Scientist: The starting design is a nanobody against a DDE-type integrase/transposase/recombinase from Lactobacillus. How does it sit?

Target: VGKVADNLLQQHFDEERPYHVLHTDITEYALTNGKKVYISPVADEASLEIPACTASYSPDMELVLGMLDELETKLPAYSHPVIHSDQGSQYQSPTYQARLKEMELVQSMS

Starting nanobody: QVQLQESGGGLVQAGGSLRLSCAASGSIADVKAAGWYRQAPGKQREFVAISYGDREFYAGSVKGRFTISRDNAKNTVYLQMNSLEPEDTAVYYCNVEKGSTNYWGQGTQVTVSA

This is the structural model for those sequences.
């Protein structure tokens, strides 16, 4: 059983606020015609909202950069969240990491 | 394989301008990511500017002062540097990202005097 629920229930002075921690991944779906669709959502841990979600037939950098462009329009003016992902190649790209730094997001990878 | 050669560096007084060029040894028209990085003595190499498709990204310390561009017909990436400050002193490296492979130039020295 995970530890996450205990941390969320300990809201003394460590209450988790919206747009502090974001999670992102790329999910692949196979269509009935044999093509694959790739989806790049980003979710806010505290609110469970998904402020950005892009889709493409190609799992290239445009998929994740497009998601970041949409996210930028939704971030509060003072927010500098941690954005967490796995160690996928898109997230290891210098282009992705430079965009995060430009947006003042803090990268985290599992 | 891509070979990159930077030029245009030199000594300039604070407030001055320089234009760096990065010549590629083959077509970069199909390469989406190209950029500039810099390394000052005793520091790690840091991102300066990246061009990806129609997007341009800039480090906060250079935004508004530096402009990246490229000319695919000439296989060249440029960095226009205006309002230079002594803190911009570094070796500047051109980078091209093709797939998961990064190609780097040998660097060009930029020195900004007070």
């Amino acid at each position: 059983v995970g530890k996450v629920a205990d941390n969320l229930l300990q809201q003394h002075f460590d209450e988790e606020r919206p747009y502090h921690v974001l999670h992102t991944d790329i999910t692949e779906y196979a269509l009935t015609n044999g093509k694959k669709v790739y989806i790049s959502p980003v979710a806010d841990e505290a609110s469970l909202e998904i402020p950005a979600c892009t889709a493409s037939y190609s799992p290239d950098m445009e998929l994740v950069l497009g998601m970041l462009d949409e996210l930028e329009t939704k971030l509060p003016a003072y927010s500098h969240p941690v954005i967490h992902s796995d160690q996928g190649s898109q997230y290891q790209s210098p282009t992705y990491q430079a965009r995060l730094k430009e947006m003042e997001l803090v990268q985290s990878m599992s | 394989q891509v070979q990159l050669q930077e030029s245009g560096g030199g000594l300039v007084q604070a407030g001055g301008s320089l234009r760096l060029s990065c010549a590629a040894s083959g077509s970069i028209a199909d390469v989406k990511a190209a950029g500039w990085y810099r390394q000052a003595p005793g520091k790690q190499r840091e991102f300066v500017a990246i061009s990806y498709g129609d997007r341009e990204f800039y480090a906060g310390s250079v935004k508004g002062r530096f402009t990246i561009s490229r000319d695919n017909a000439k296989n060249t990436v440029y960095l226009q540097m205006n309002s230079l400050e002594p803190e911009d002193t570094a070796v500047y490296y051109c980078n091209v990202e093709k797939g998961s492979t990064n190609y780097w130039g040998q660097g060009t020295q930029v020195t900004v005097s007070a």

Colleague: Every structure and outcome here is computed, not measured. Numbering runs sequentially along each chain. The nanobody lies against a mostly helical surface, with Ile50, Tyr52 and Phe57 of CDR2 covering the target's Met61, Leu65, Thr95, Ala98, Arg99 and Glu102. Its Arg55 forms salt bridges with the target's Glu62 and Asp69, while Glu97 in CDR3 hydrogen-bonds to the target's Ser93 and Thr95.

Scientist: What does Tyr58 to Gln do in CDR2?

Colleague: The prediction is essentially unchanged, so Tyr58 stays. Both residues hydrogen-bond to the target's Glu102 through the backbone, which needs no particular side chain. The nanobody's Lys63 loses its salt bridge to Glu102 at no apparent cost.

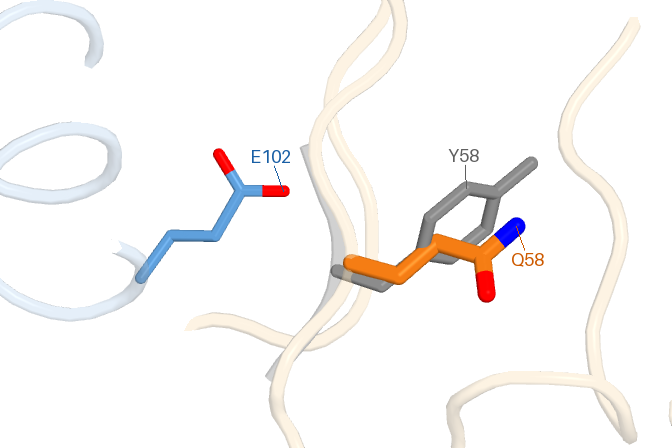
Tyr58 to Gln beside the target's Glu102, with the old side chain gray, the new one orange and target residues blue. In every panel, a dashed line is a polar contact in that particular model; the description keeps to bonds found in a majority of the models.

Scientist: And Tyr52 to Lys?

Colleague: A large predicted loss. Tyrosine rests against the target's Met61, Leu65 and Thr95, whereas the lysine mutant finds no reliable placement. A slender, charged chain probably replaces that broad ring poorly.

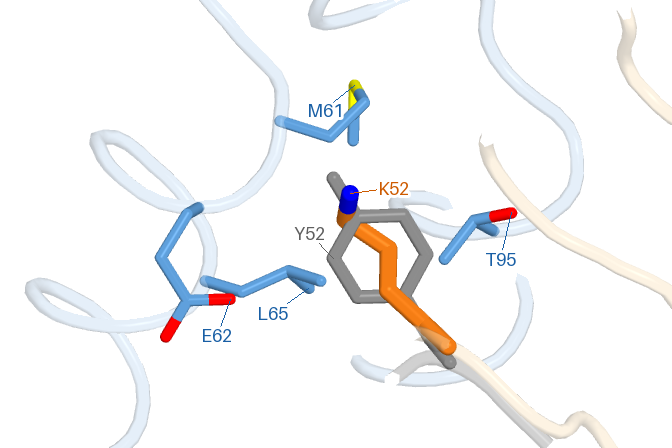
Tyr52 to Lys among the target's Met61, Glu62, Leu65 and Thr95.

Scientist: What about Ala29 to Ser in CDR1 with Asn102 to Val in CDR3?

Colleague: That is a predicted gain, and it becomes the working design. Position 29 makes no lasting contact either way. Valine lies against the target's Pro94 as asparagine did, and may suit that nonpolar ring better. The nanobody's Glu97 also gains contact with Pro94 and a hydrogen bond to the target's Thr95 backbone. Neither substitution can be credited alone.

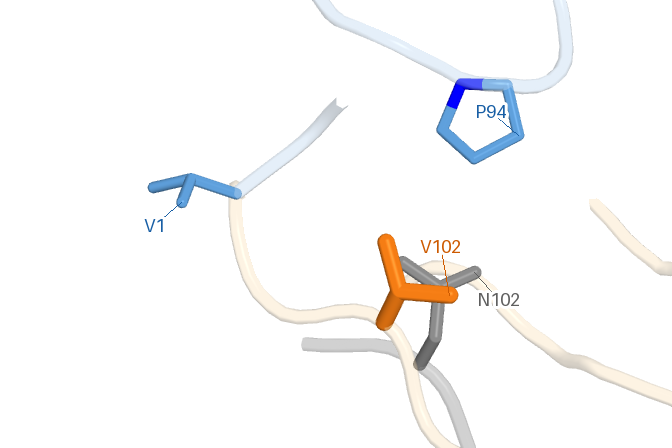
Asn102 to Val, with the target's Val1 and Pro94.

Scientist: How does Tyr52 to Asp fare?

Colleague: The predicted loss is large, with no dependable pose. Aspartate is probably too short to cover the target's Met61, Leu65 and Thr95, and it brings negative charge near the target's Glu62.

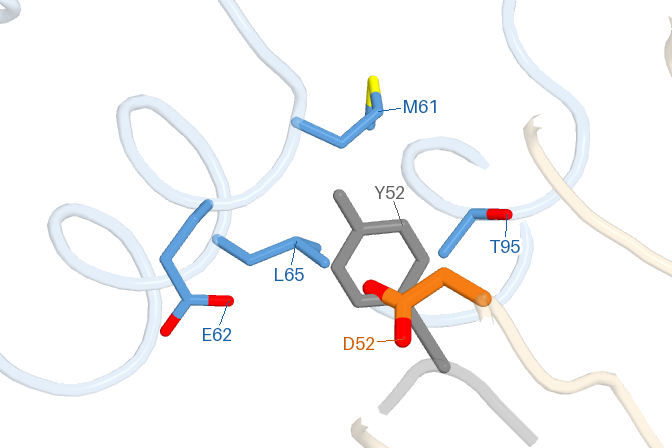
Tyr52 to Asp near the target's Met61, Glu62, Leu65 and Thr95.

Scientist: Suppose Ile50 to Arg accompanies Tyr52 to Lys?

Colleague: Again a large predicted loss, and the placement is uncertain. Arginine puts a long, charged chain where isoleucine meets the target's Thr95 and Ala98. But Lys52 is already damaging alone, so this says little about Arg50.

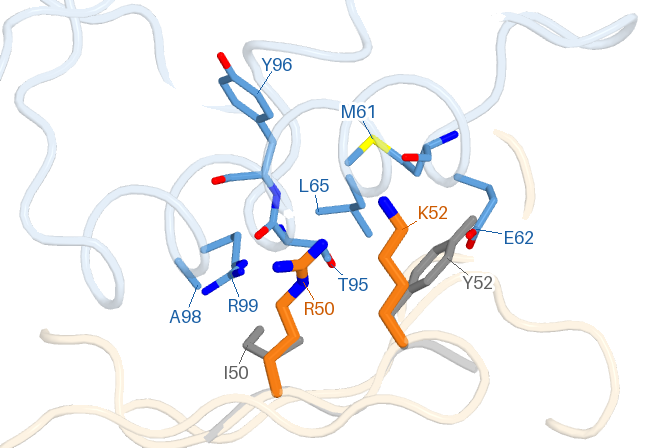
Ile50 to Arg and Tyr52 to Lys, laid onto the earlier pose near the target's Leu65, Thr95, Ala98 and Arg99.

Scientist: What happens with Lys32 to Tyr in CDR1 and Tyr52 to Arg?

Colleague: They bring a predicted gain, and both enter the working design. Lys32 only grazes the target's Asp60, whereas tyrosine settles against its Met61. Arg52 keeps contact with the target's Leu65 and forms salt bridges with Glu62 and Asp69, though it sits near the like-charged Arg99. The nanobody's Arg55 lets go of Glu62 and Leu65, while its Ala33 and Tyr37 reach the target's Thr95 and Pro94. This mutant alone cannot show which substitution helps.

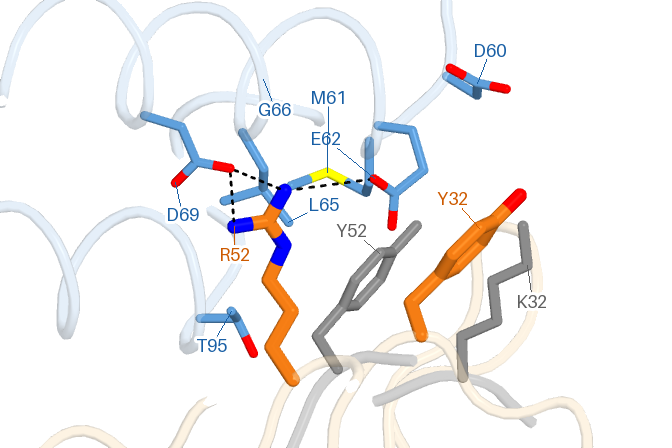
Lys32 to Tyr and Tyr52 to Arg, with the target's Asp60, Met61, Glu62, Leu65 and Asp69.

Scientist: And Phe57 to Gln with Glu97 to Val?

Colleague: The pair gives a large predicted loss and no settled pose. It removes the ring lying against the target's Arg99 and Glu102, along with the side chain that hydrogen-bonds to Ser93 and Thr95. Either could be responsible.

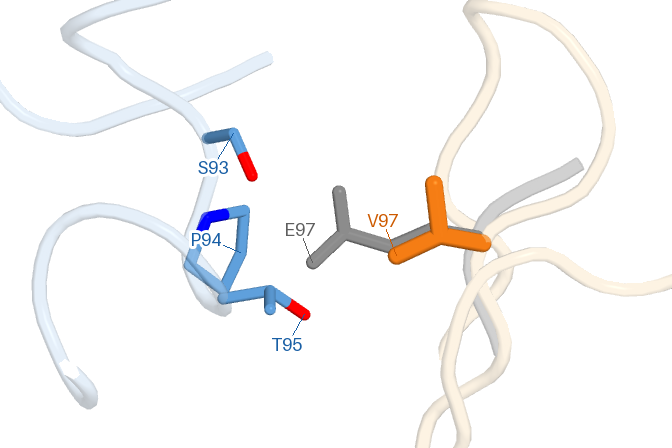
Glu97 to Val, laid onto the earlier pose beside the target's Ser93, Pro94 and Thr95.

Scientist: What does Ile50 to Gln do by itself?

Colleague: It causes a large predicted loss. Isoleucine nestles against the target's Ala98 and Arg99, while the glutamine mutant cannot be placed reliably. I infer that this spot favors a compact hydrophobic side chain.

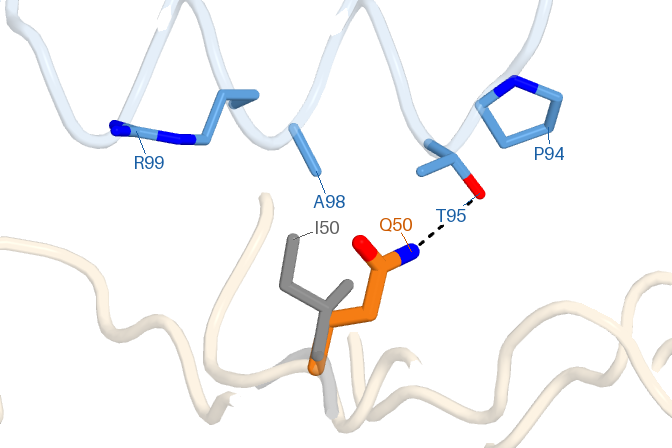
Ile50 to Gln near the target's Pro94, Thr95, Ala98 and Arg99.

Scientist: How about Ile50 to Lys with Phe57 to Trp?

Colleague: Another large predicted loss, without a trustworthy pose. Lysine would bring positive charge beside the target's Arg99, and tryptophan needs more room against Arg99 and Glu102. The Gln50 result makes lysine a suspect, but tryptophan's share is unknown.

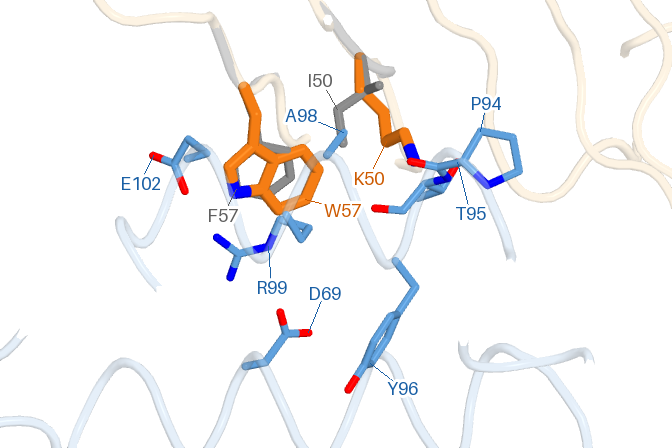
Ile50 to Lys and Phe57 to Trp, laid onto the earlier pose near the target's Ala98, Arg99 and Glu102.

Scientist: What about Arg52 to Tyr, restoring the original residue?

Colleague: This is a predicted gain, so the working design takes it. The salt bridges go, but tyrosine lies against the target's Leu65, Asp69, Thr95 and Arg99, hydrogen-bonding to Asp69 and Arg99. Its neutral hydroxyl can donate to one and accept from the other, probably avoiding arginine's charge repulsion. The design now differs from the one before Arg52 only by Lys32 to Tyr, which isolates that substitution as beneficial.

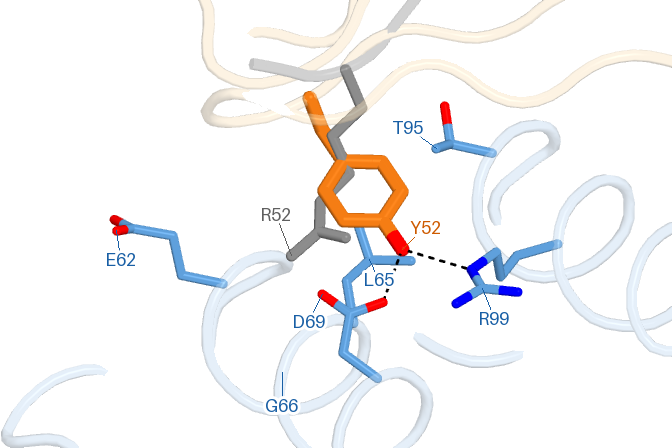
Arg52 to Tyr among the target's Glu62, Leu65, Asp69, Thr95 and Arg99.

Scientist: And Tyr32 to Met with Tyr52 to Trp?

Colleague: Together they give a predicted loss. Methionine keeps the target's Met61 and Leu65 but drops Glu62. Tryptophan keeps Leu65 and Asp69 but loses Thr95, Arg99 and tyrosine's hydrogen bonds. Hydrophobic bulk seems insufficient, though the two effects are entangled.

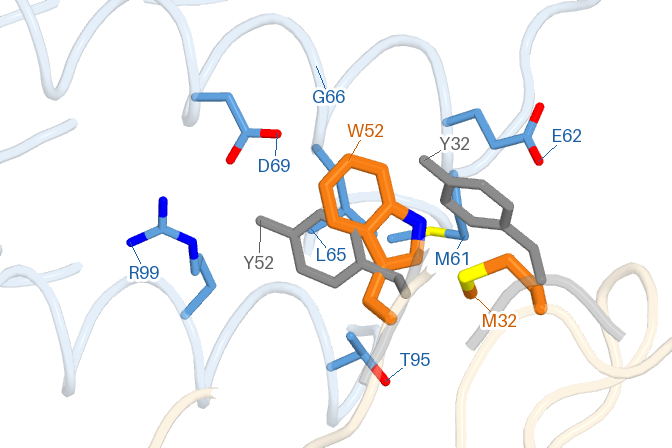
Tyr32 to Met and Tyr52 to Trp, with the target's Met61, Glu62, Leu65, Asp69 and Arg99.

Scientist: Where do Tyr52 to Ser and Tyr58 to Asp lead?

Colleague: To a predicted loss. Serine has a hydroxyl but lacks tyrosine's reach, merely brushing the target's Leu65 and Thr95. Position 58 hardly meets the target's Glu102 either way, so serine is the likelier cause. The nanobody's Arg55 regains the target's Glu62 and Leu65, perhaps cushioning the effect.

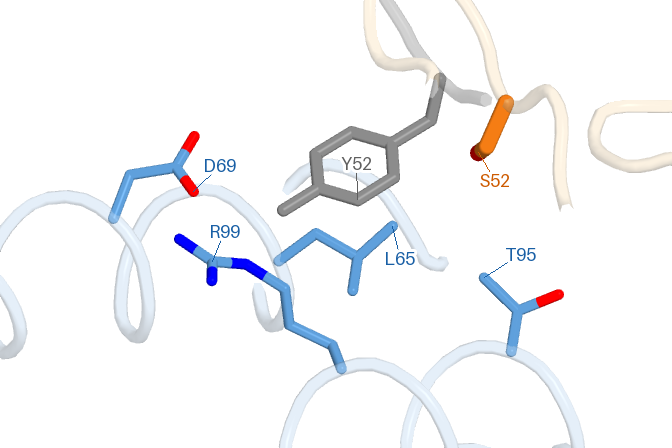
Tyr52 to Ser near the target's Leu65, Asp69, Thr95 and Arg99.

Scientist: What of Tyr52 to Ile with Phe57 to Thr?

Colleague: Here the predicted loss is large. Isoleucine still meets the target's Leu65, Thr95 and Arg99, but misses Asp69 and has no side-chain hydrogen bonding. Threonine retains the target's Glu102 and loses Arg99, as does the nanobody's Ile50. Removing both rings probably leaves this surface poorly covered.

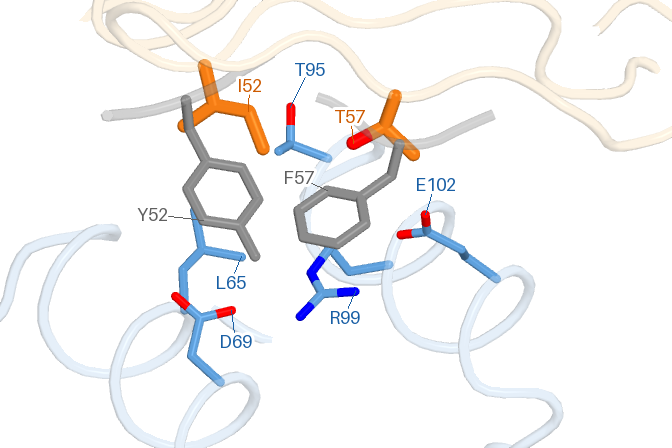
Tyr52 to Ile and Phe57 to Thr, with the target's Leu65, Asp69, Thr95, Arg99 and Glu102.

Scientist: And Glu97 to Gln with Gly99 to Glu, both in CDR3?

Colleague: The prediction stays about level, and neither is kept. Glutamine holds the hydrogen bond to the target's Ser93, loses those to Thr95 and gains contact with Met61. The nanobody's position 99 only skims Met61, before and after. Negative charge at 97 may therefore be optional.

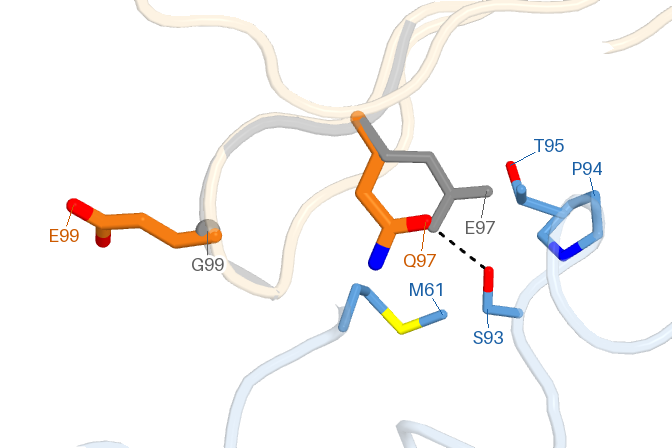
Glu97 to Gln and Gly99 to Glu near the target's Met61, Ser93, Pro94 and Thr95.

Scientist: What follows from Tyr52 to Asn with Gly99 to Arg?

Colleague: A large predicted loss. The pose shifts, and asparagine hydrogen-bonds to the target's Glu62 instead of spanning Asp69 and Arg99. The nanobody's new arginine finds no stable partner, and its Tyr32 slides off the target's Glu62 and Leu65 toward Thr95. Losing the ring may free the nanobody to move, though the arginine could contribute.

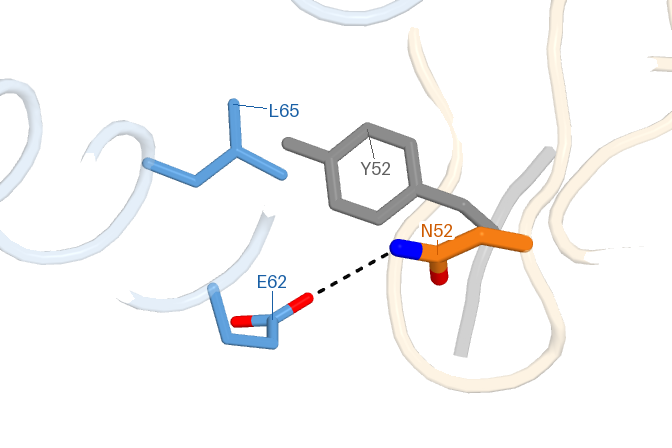
Tyr52 to Asn, with the old binder laid onto the new pose beside the target's Glu62 and Leu65.

Scientist: How about Phe57 to Glu with Glu97 to Met?

Colleague: This mutant shows a large predicted loss and no reliable docking. Glutamate replaces the ring with a charge that could attract the target's Arg99 but repel its Glu102. Methionine is a poor hydrogen-bond partner for the target's Ser93 and Thr95. Their shares cannot be separated.

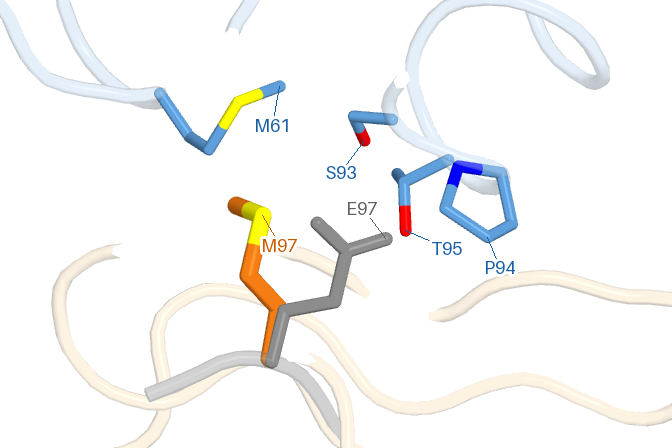
Glu97 to Met, laid onto the earlier pose near the target's Met61, Ser93, Pro94 and Thr95.

Scientist: And Tyr32 to His?

Colleague: No real change is predicted, so tyrosine stays. The smaller ring keeps the target's Met61 while giving up Glu62 and Leu65, suggesting that Met61 is the contact that matters here.

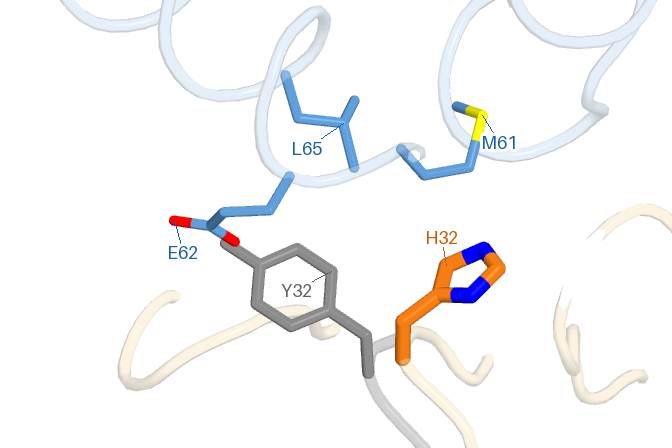
Tyr32 to His beside the target's Met61, Glu62 and Leu65.

Scientist: Which design is best overall?

Colleague: The working design, carrying Ala29 to Ser, Lys32 to Tyr and Asn102 to Val. It is a large predicted gain over the start, with a confidently modelled interface.

Final nanobody: QVQLQESGGGLVQAGGSLRLSCAASGSISDVYAAGWYRQAPGKQREFVAISYGDREFYAGSVKGRFTISRDNAKNTVYLQMNSLEPEDTAVYYCNVEKGSTVYWGQGTQVTVSA

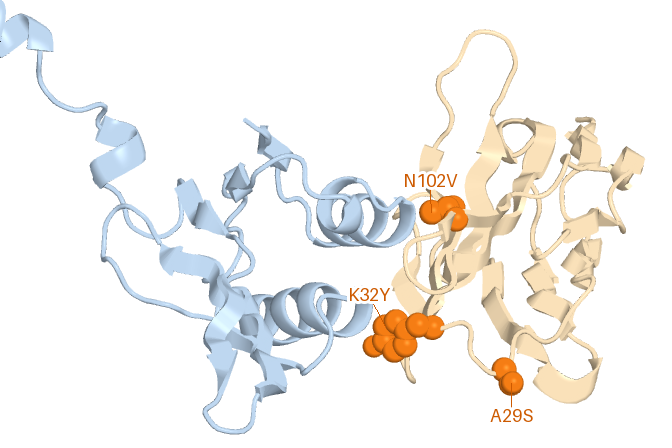
The whole final complex, with the target pale blue, the binder pale orange and side chains that differ from the start as orange spheres.

Scientist: So what does this target want from a binder?

Colleague: The predictions favor tyrosine at nanobody position 52, covering the target's Leu65 and Thr95 while hydrogen-bonding to Asp69 and Arg99. They favor a ring at 32 against the target's Met61, and compact, hydrophobic Ile50 against its Ala98. Paired substitutions suggest, less firmly, keeping Phe57 over the target's Arg99 and Glu102, a hydrogen-bonding side chain at 97 for its Ser93, and valine at 102 against its Pro94. Nanobody position 58 looks more forgiving. The predictions argue against polar or charged residues at 50 and against trading away the ring and hydroxyl of Tyr52, even for salt bridges.